# Minibinder against a DUF6968 domain-containing protein from Sorangium cellulosum

Target sequence: MDMHMSPRVLIRTLQMALGGSDVVCDIVVRIALPERDPVTGGDFRVLVEIGGFDEPYSRHVHGVDELQAFLAGCWLVPQILNALAPPGARLTWLGEDDLGFGASPAAAIPA

Starting binder sequence: MKTSEEFRERAKALARELVKGLPEEDQEFYIKKIERLIEALYAGRWLFKTKRQKESAIDNFVVIIRNLVGEDVDTEEFRKFLREVLQ

Predicted complex (target, then binder):
């Protein structure tokens, strides 16, 4: 078991309603504070953890400095949430469909 | 440079290959998710500057794919396409 727990993590709890069920489950997003990558020593990383789906997500996101690693982590979270939500699931935060990670720009495909 | 039609066609073809092992009734749902992942990465590509950071993002997307379609799926063509997206 590899338990890398930063002493400080940023947490958001979302709700997931499954289609055809009255049950609401918690989806917990955790983003650790940036750290220098102890393996390479040359860049920074944040641990992104998402629990509550069938399989937990737990992976580092890298950046050239602390802020870039953090911004990349925050950007990645909604991509993970959208991908891992099962069929018929509805994710909410504070009762709303806007999960609070900022608007994803509509994908701009080059002309 | 790629046209938006060519980009979407390539992304869809790749997504179809990735979901082949899933039940047929589930495939369209996961194709759409994979297409949206690729489109999101393209839209957010400005965030990734160095080769190492780009490879790290691709590794994360490969993990997402394996969660969606299975651990034993071949993701090499997916990686190659994402490198083009981030180029």
């Amino acid at each position: 078991m590899d338990m890398h727990m930063s002493p400080r993590v940023l947490i958001r709890t979302l709700q997931m309603a499954l289609g055809g069920s009255d049950v609401v489950c918690d989806i917990v997003v955790r983003i650790a504070l940036p750290e220098r990558d102890p393996v390479t020593g040359g860049d920074f990383r944040v641990l992104v953890e998402i629990g509550g789906f069938d399989e937990p997500y737990s992976r580092h996101v890298h950046g050239v400095d602390e802020l870039q690693a953090f911004l990349a982590g925050c950007w990645l979270v909604p991509q993970i949430l959208n991908a891992l939500a099962p069929p018929g699931a509805r994710l909410t935060w504070l009762g709303e469909d806007d999960l609070g990670f900022g608007a994803s720009p509509a994908a701009a495909i080059p002309a | 440079m790629k046209t938006s039609e060519e980009f979407r066609e390539r992304a869809k073809a790749l997504a179809r290959e990735l979901v082949k092992g899933l039940p047929e009734e589930d495939q369209e749902f996961y194709i759409k998710k994979i297409e949206r992942l690729i489109e999101a990465l393209y839209a957010g590509r400005w965030l990734f500057k160095t080769k190492r950071q780009k490879e790290s993002a691709i590794d994360n997307f490969v993990v997402i794919i394996r969660n969606l379609v299975g651990e034993d799926v071949d993701t090499e063509e997916f990686r190659k396409f994402l490198r083009e997206v981030l180029q």

All structures and effects described here are computed predictions, and none rests on a binding measurement.

## Helix 1 and the junction of helices 2 and 3

When introduced into the starting binder, leucine in place of Thr50 is predicted to impair binding. In the loop between the binder's helices 2 and 3, threonine only grazes the target's Val64, whereas leucine rests against it. Elsewhere, the binder's Tyr42 loses touch with the target's Pro110. The contacts do not clearly explain the decline, and the starting binder remains the working design.

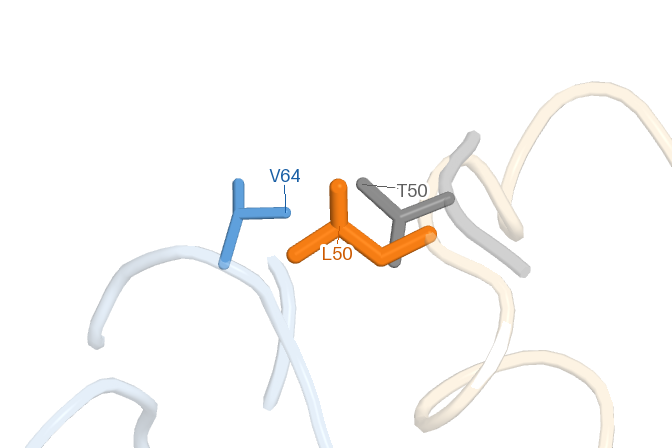
Leucine in place of Thr50 near Val64, with the old side chain gray, the new one orange and target residues blue. In every panel, a dashed line is a polar contact in that particular model; the text goes by what most predictions agree on, which may be fewer bonds.

The model says tyrosine in place of Phe7 leaves the interface about as strong as before. Phenylalanine, on helix 1, lies against the target's Ile109, while the more polar tyrosine finds no lasting partner. The binder's Arg52 gains a hydrogen bond to the target's His62, and Tyr42 again leaves Pro110. The Ile109 contact appears dispensable, and the swap is not kept.

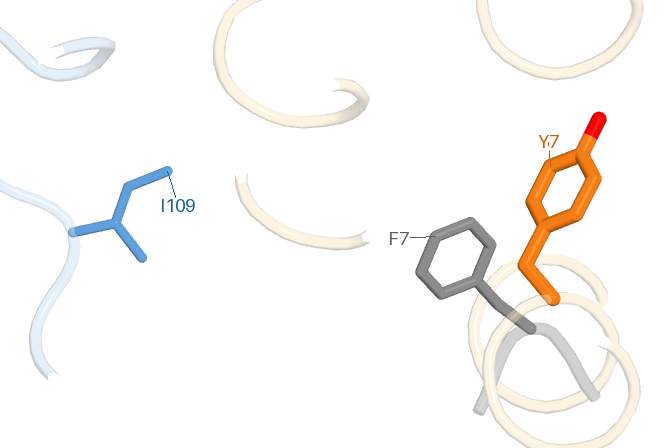
Tyrosine in place of Phe7, with the target's Ile109.

When histidine is introduced in place of Arg52, predicted binding holds steady. This helix 3 arginine forms salt bridges with the target's Asp37 and Asp43 and hydrogen-bonds to Thr40. The shorter, largely neutral histidine instead hydrogen-bonds to Asp43 and leans on His62, while the binder's Asn67 picks up the target's Leu84. New contacts may offset the lost ones, or the salt bridges may be worth little. Arginine stays.

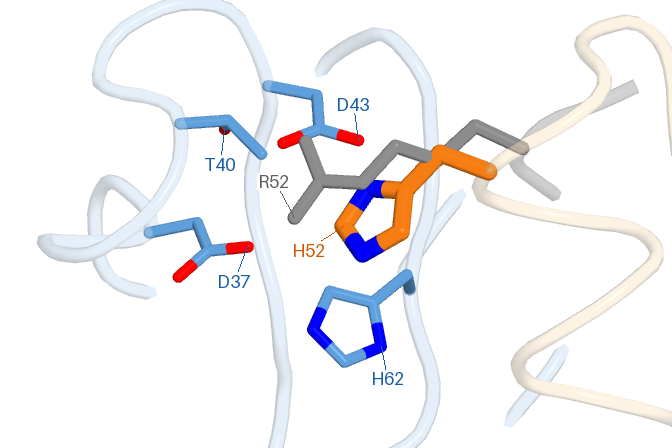
Histidine in place of Arg52, with the target's Asp37, Thr40, Asp43 and His62.

In this binder, glutamine in place of Leu47 is predicted to impair binding severely. At the end of helix 2, leucine sits against the target's Trp75, and its backbone hydrogen-bonds to Gln68. Glutamine holds neither contact, and the binder's Phe7 and Tyr42 also come away from the target's Ile109. A polar amide is probably a poor substitute for a hydrocarbon side chain beside the tryptophan ring. Leucine is retained.

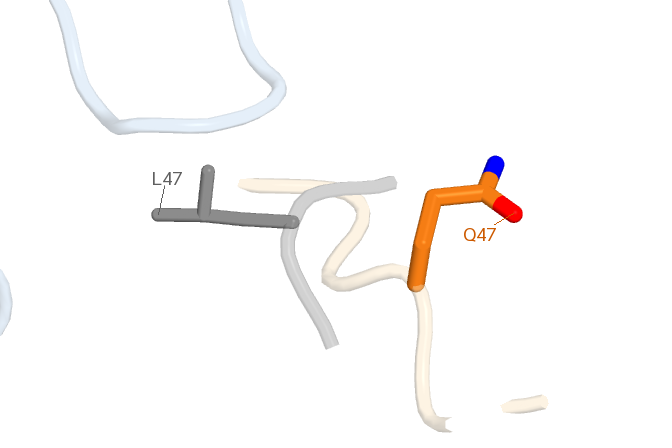
Glutamine in place of Leu47, with the old binder overlaid on the new pose and no target residue near enough to draw.

## Helix 3 along the target's strands

The model says asparagine in place of Ser56 strengthens the interface. Serine, on helix 3, hydrogen-bonds to both the backbone and the side chain of the target's His62. Asparagine gives up the side-chain bond but reaches the backbones of His60 and His62, and nestles against Val61 as well as His62. An amide can both donate and accept hydrogen bonds, which likely suits the exposed backbone of this strand. The swap enters the working design.

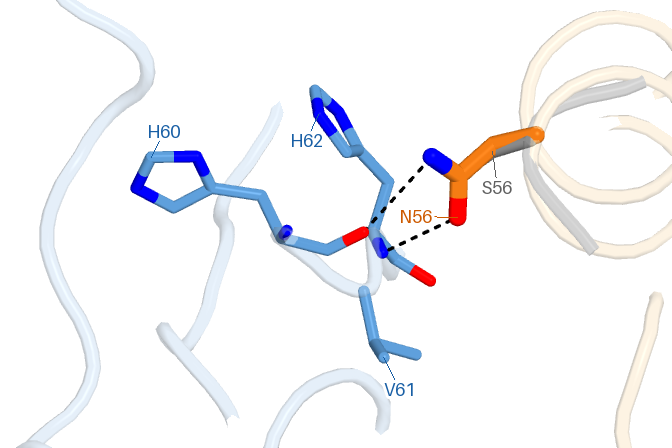
Asparagine in place of Ser56, with the target's His60, Val61 and His62.

When glutamine is introduced in place of Asn67, predicted binding improves. Asparagine, farther along helix 3, touches the target's Leu84. Glutamine, longer by a methylene group, lies against Glu55 and hydrogen-bonds to the backbone of Pro56. The binder's Asn60 also shifts, leaving the target's Leu76 and engaging Arg59, while Asn56 loses Val61. The added reach to the target's backbone plausibly accounts for the gain, though the rearrangement may contribute. The working design now carries Asn56 and Gln67.

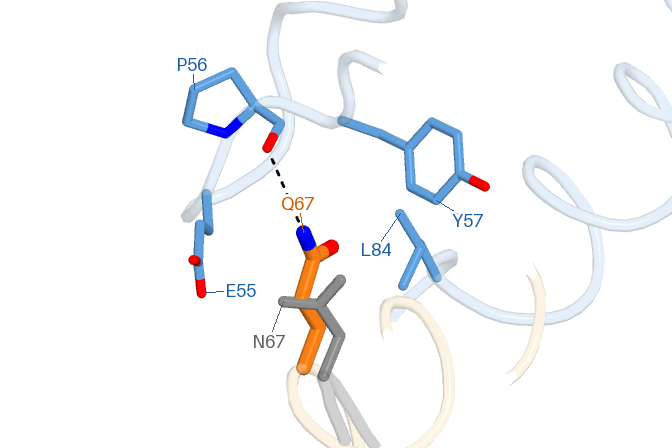
Glutamine in place of Asn67, with the target's Glu55, Pro56, Tyr57 and Leu84.

## Helix 2 and the adjoining loop

When introduced into this binder, glutamine in place of Arg36 has no appreciable effect on predicted binding. Arginine, on helix 2, only brushes the target's Asn82, whereas glutamine hydrogen-bonds to it. The binder's Lys33 also turns toward Asn82, giving up its close fit with Ala83 and its bond to the Ala85 backbone. This looks like an even exchange, and the swap is set aside.

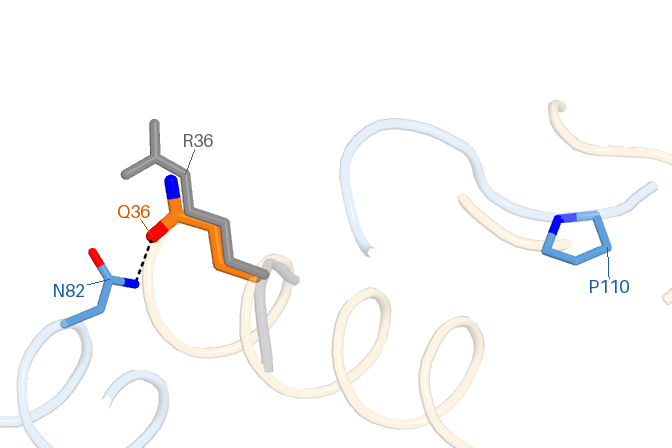
Glutamine in place of Arg36, with the target's Asn82 and Pro110.

According to the model, leucine in place of Phe48 greatly weakens the interface. From the loop after helix 2, phenylalanine presses against the target's Trp75, while leucine makes no consistent contact. The binder's Asn60 also moves from Arg59 back toward Leu76. Hydrophobic character alone seems insufficient here, and the size and flat face of the ring are probably needed to meet the tryptophan. Phe48 stays.

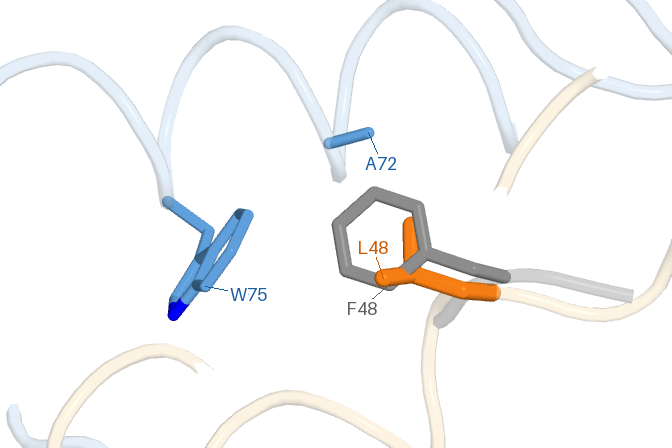
Leucine in place of Phe48, with the target's Ala72 and Trp75.

When phenylalanine is introduced in place of Leu47, predicted binding declines. The backbone hydrogen bond to the target's Gln68 survives, but the ring settles against Leu71 instead of Trp75. Both replacements at this position lose the tryptophan, which suggests that leucine's shape matters along with its hydrophobicity. The milder penalty than with glutamine may reflect the contacts that phenylalanine still makes. Leucine is again retained.

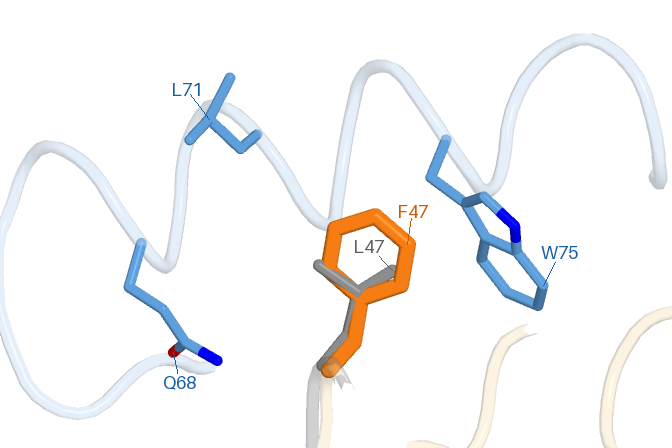
Phenylalanine in place of Leu47, with the target's Gln68, Leu71 and Trp75.

## Polar contacts and the edges of the interface

In this binder, asparagine in place of Gln53 is predicted to have little effect on binding. Glutamine, early in helix 3, hydrogen-bonds to the target's Gln68 and the His62 backbone. Asparagine bonds instead to Asp43 and the Val64 backbone, and both residues lie against Gly63. Elsewhere, the binder's Leu47 gains contact with Leu71 and Ala72, while Asn60 loses Arg59. The site seems to offer partners for either amide, and the working design keeps glutamine.

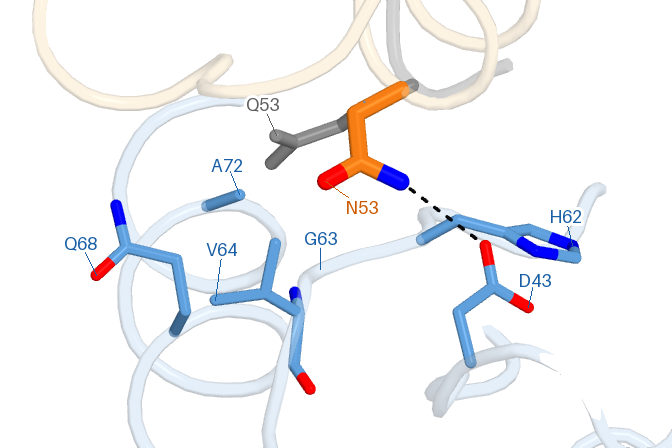
Asparagine in place of Gln53, with the target's Asp43, His62, Gly63, Val64, Gln68 and Ala72.

The model says histidine in place of Phe29 leaves the interface essentially intact. Phenylalanine, on helix 2, covers the target's Pro86 and Pro87, while the smaller histidine meets only Pro87. Aromatic rings commonly stack on proline, and either ring appears adequate at this loop. The swap is not adopted.

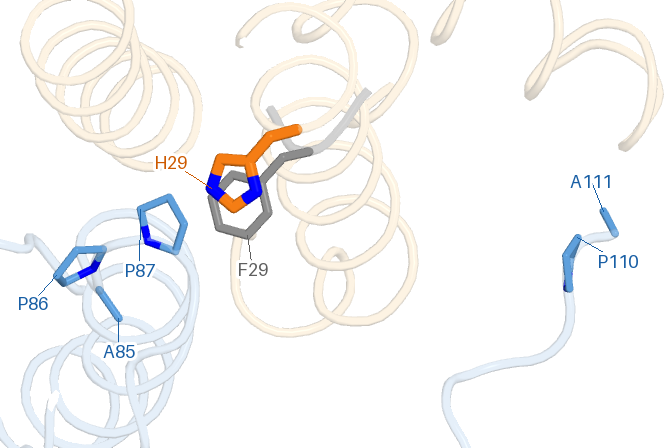
Histidine in place of Phe29, with the target's Ala85, Pro86, Pro87, Pro110 and Ala111.

When arginine is introduced in place of Lys49, predicted binding holds steady. Both side chains extend from the binder's loop and only skim the target's Gln68. The swap preserves the positive charge and adds no real contact, consistent with a peripheral position. Lysine remains.

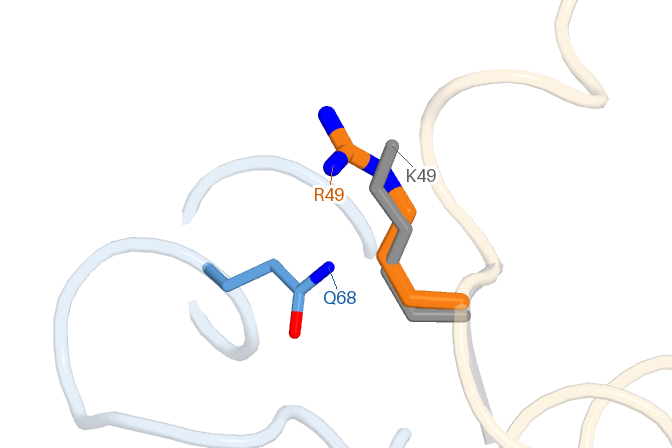
Arginine in place of Lys49, with the target's Gln68.

Introduced again, now alongside Asn56 and Gln67, histidine in place of Arg52 has no clear effect on predicted binding. Arginine's salt bridges with the target's Asp37 and Asp43 disappear, and this time histidine makes only glancing contact with those residues and His62. With so little to compensate, the result suggests that the salt bridges add little, perhaps because water competes for the charged groups. The working design is unchanged.

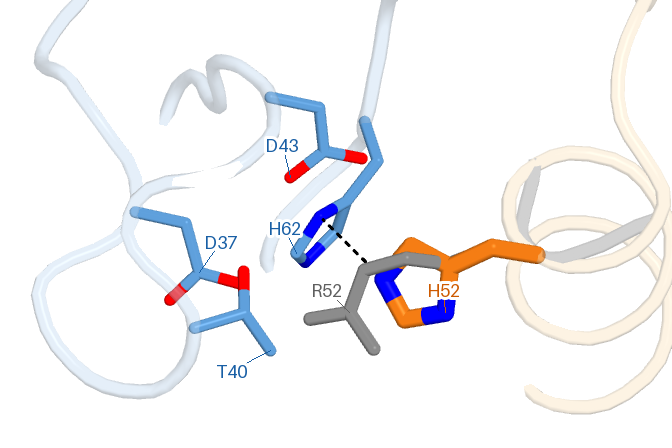
Histidine in place of Arg52 in the updated binder, with the target's Asp37, Thr40, Asp43 and His62.

The model says aspartate in place of Leu41 sharply weakens the interface. In the working design, this helix 2 leucine is only lightly in touch with the target's Trp75, and aspartate has no steady partner. The binder's Ala40 moves against Trp75, and Leu37 loses the target's Gln79. Such small contact changes hardly explain the size of the drop. A charge among nonpolar residues may be costly to shield from water, or may disturb the binder's own packing. Leucine stays.

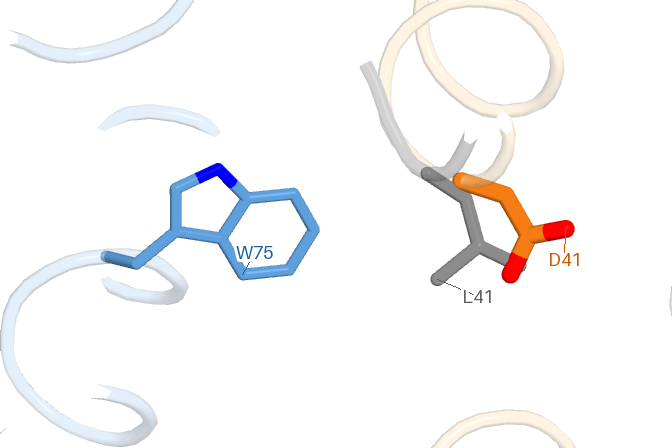
Aspartate in place of Leu41, with the target's Trp75.

When asparagine is introduced in place of Ala43, predicted binding stays about level. Alanine, on helix 2, has no persistent target contact in the working design, and asparagine just reaches the target's Ala106. There appears to be room for a larger polar residue but little for it to grip, and the swap is dropped.

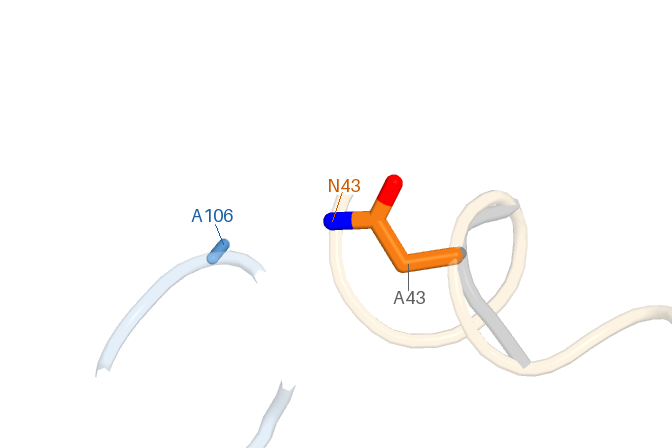
Asparagine in place of Ala43, with the target's Ala106.

When introduced into this binder, arginine in place of Val63 leaves predicted binding much the same. Valine, on helix 3, rests against the target's Tyr57 and Arg59. Arginine preserves that packing and adds a salt bridge with Glu55. However, the binder's Gln67 loses its bond to the Pro56 backbone, and Asn60 trades Arg59 for Leu76. These gains and losses may cancel, and valine is kept.

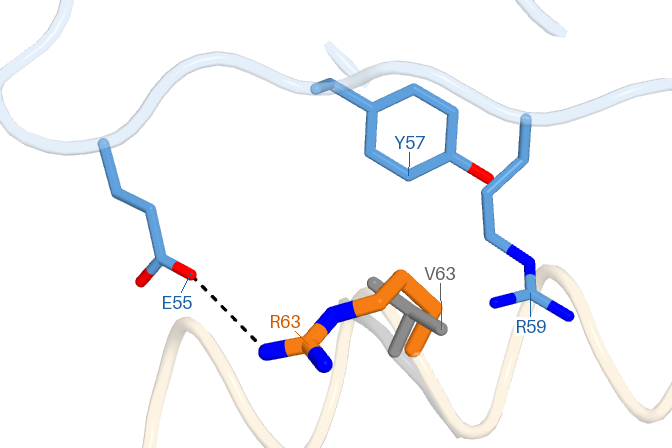
Arginine in place of Val63, with the target's Glu55, Tyr57 and Arg59.

## The complex as a whole

The best design overall carries asparagine in place of Ser56 and glutamine in place of Asn67. It is predicted to bind far better than the starting binder, and its interface is modelled with confidence.

Final binder sequence: MKTSEEFRERAKALARELVKGLPEEDQEFYIKKIERLIEALYAGRWLFKTKRQKENAIDNFVVIIRQLVGEDVDTEEFRKFLREVLQ

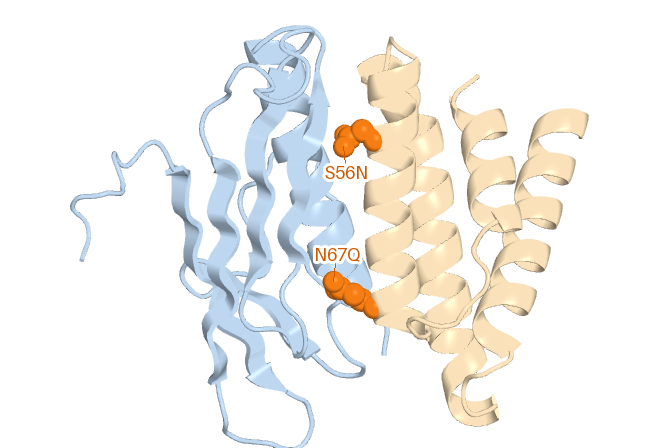
The final complex, with the target pale blue, the binder pale orange and the side chains that differ from the start as orange spheres.

## What the target wants from a binder

The predictions favor a closely fitted nonpolar cluster around the target's Trp75, with leucine at binder position 47, an aromatic ring at 48 and leucine nearby at 41. The binder's Phe61, Ile64, Leu37 and Leu68 extend this surface across the target's Leu76, Ile80, Ala83 and Leu84, though they are not varied here.

Along the target's strands, the predictions favor amides that reach backbone groups: asparagine at binder position 56 for His60 and His62, and glutamine at 67 for Pro56. The binder's Gln53 and Asn60 add to this hydrogen-bond network. Positions 7, 29, 36, 43, 49, 52, 53 and 63 tolerate the swaps tried, and neither adding a salt bridge at 63 nor removing those at 52 noticeably changes predicted binding.

The swaps to avoid, by these predictions, are glutamine at 47, leucine at 48 and aspartate at 41, all near the target's Trp75. Phenylalanine at 47 and leucine at 50 are also disfavored, so a bulkier hydrophobic side chain does not by itself make a better design.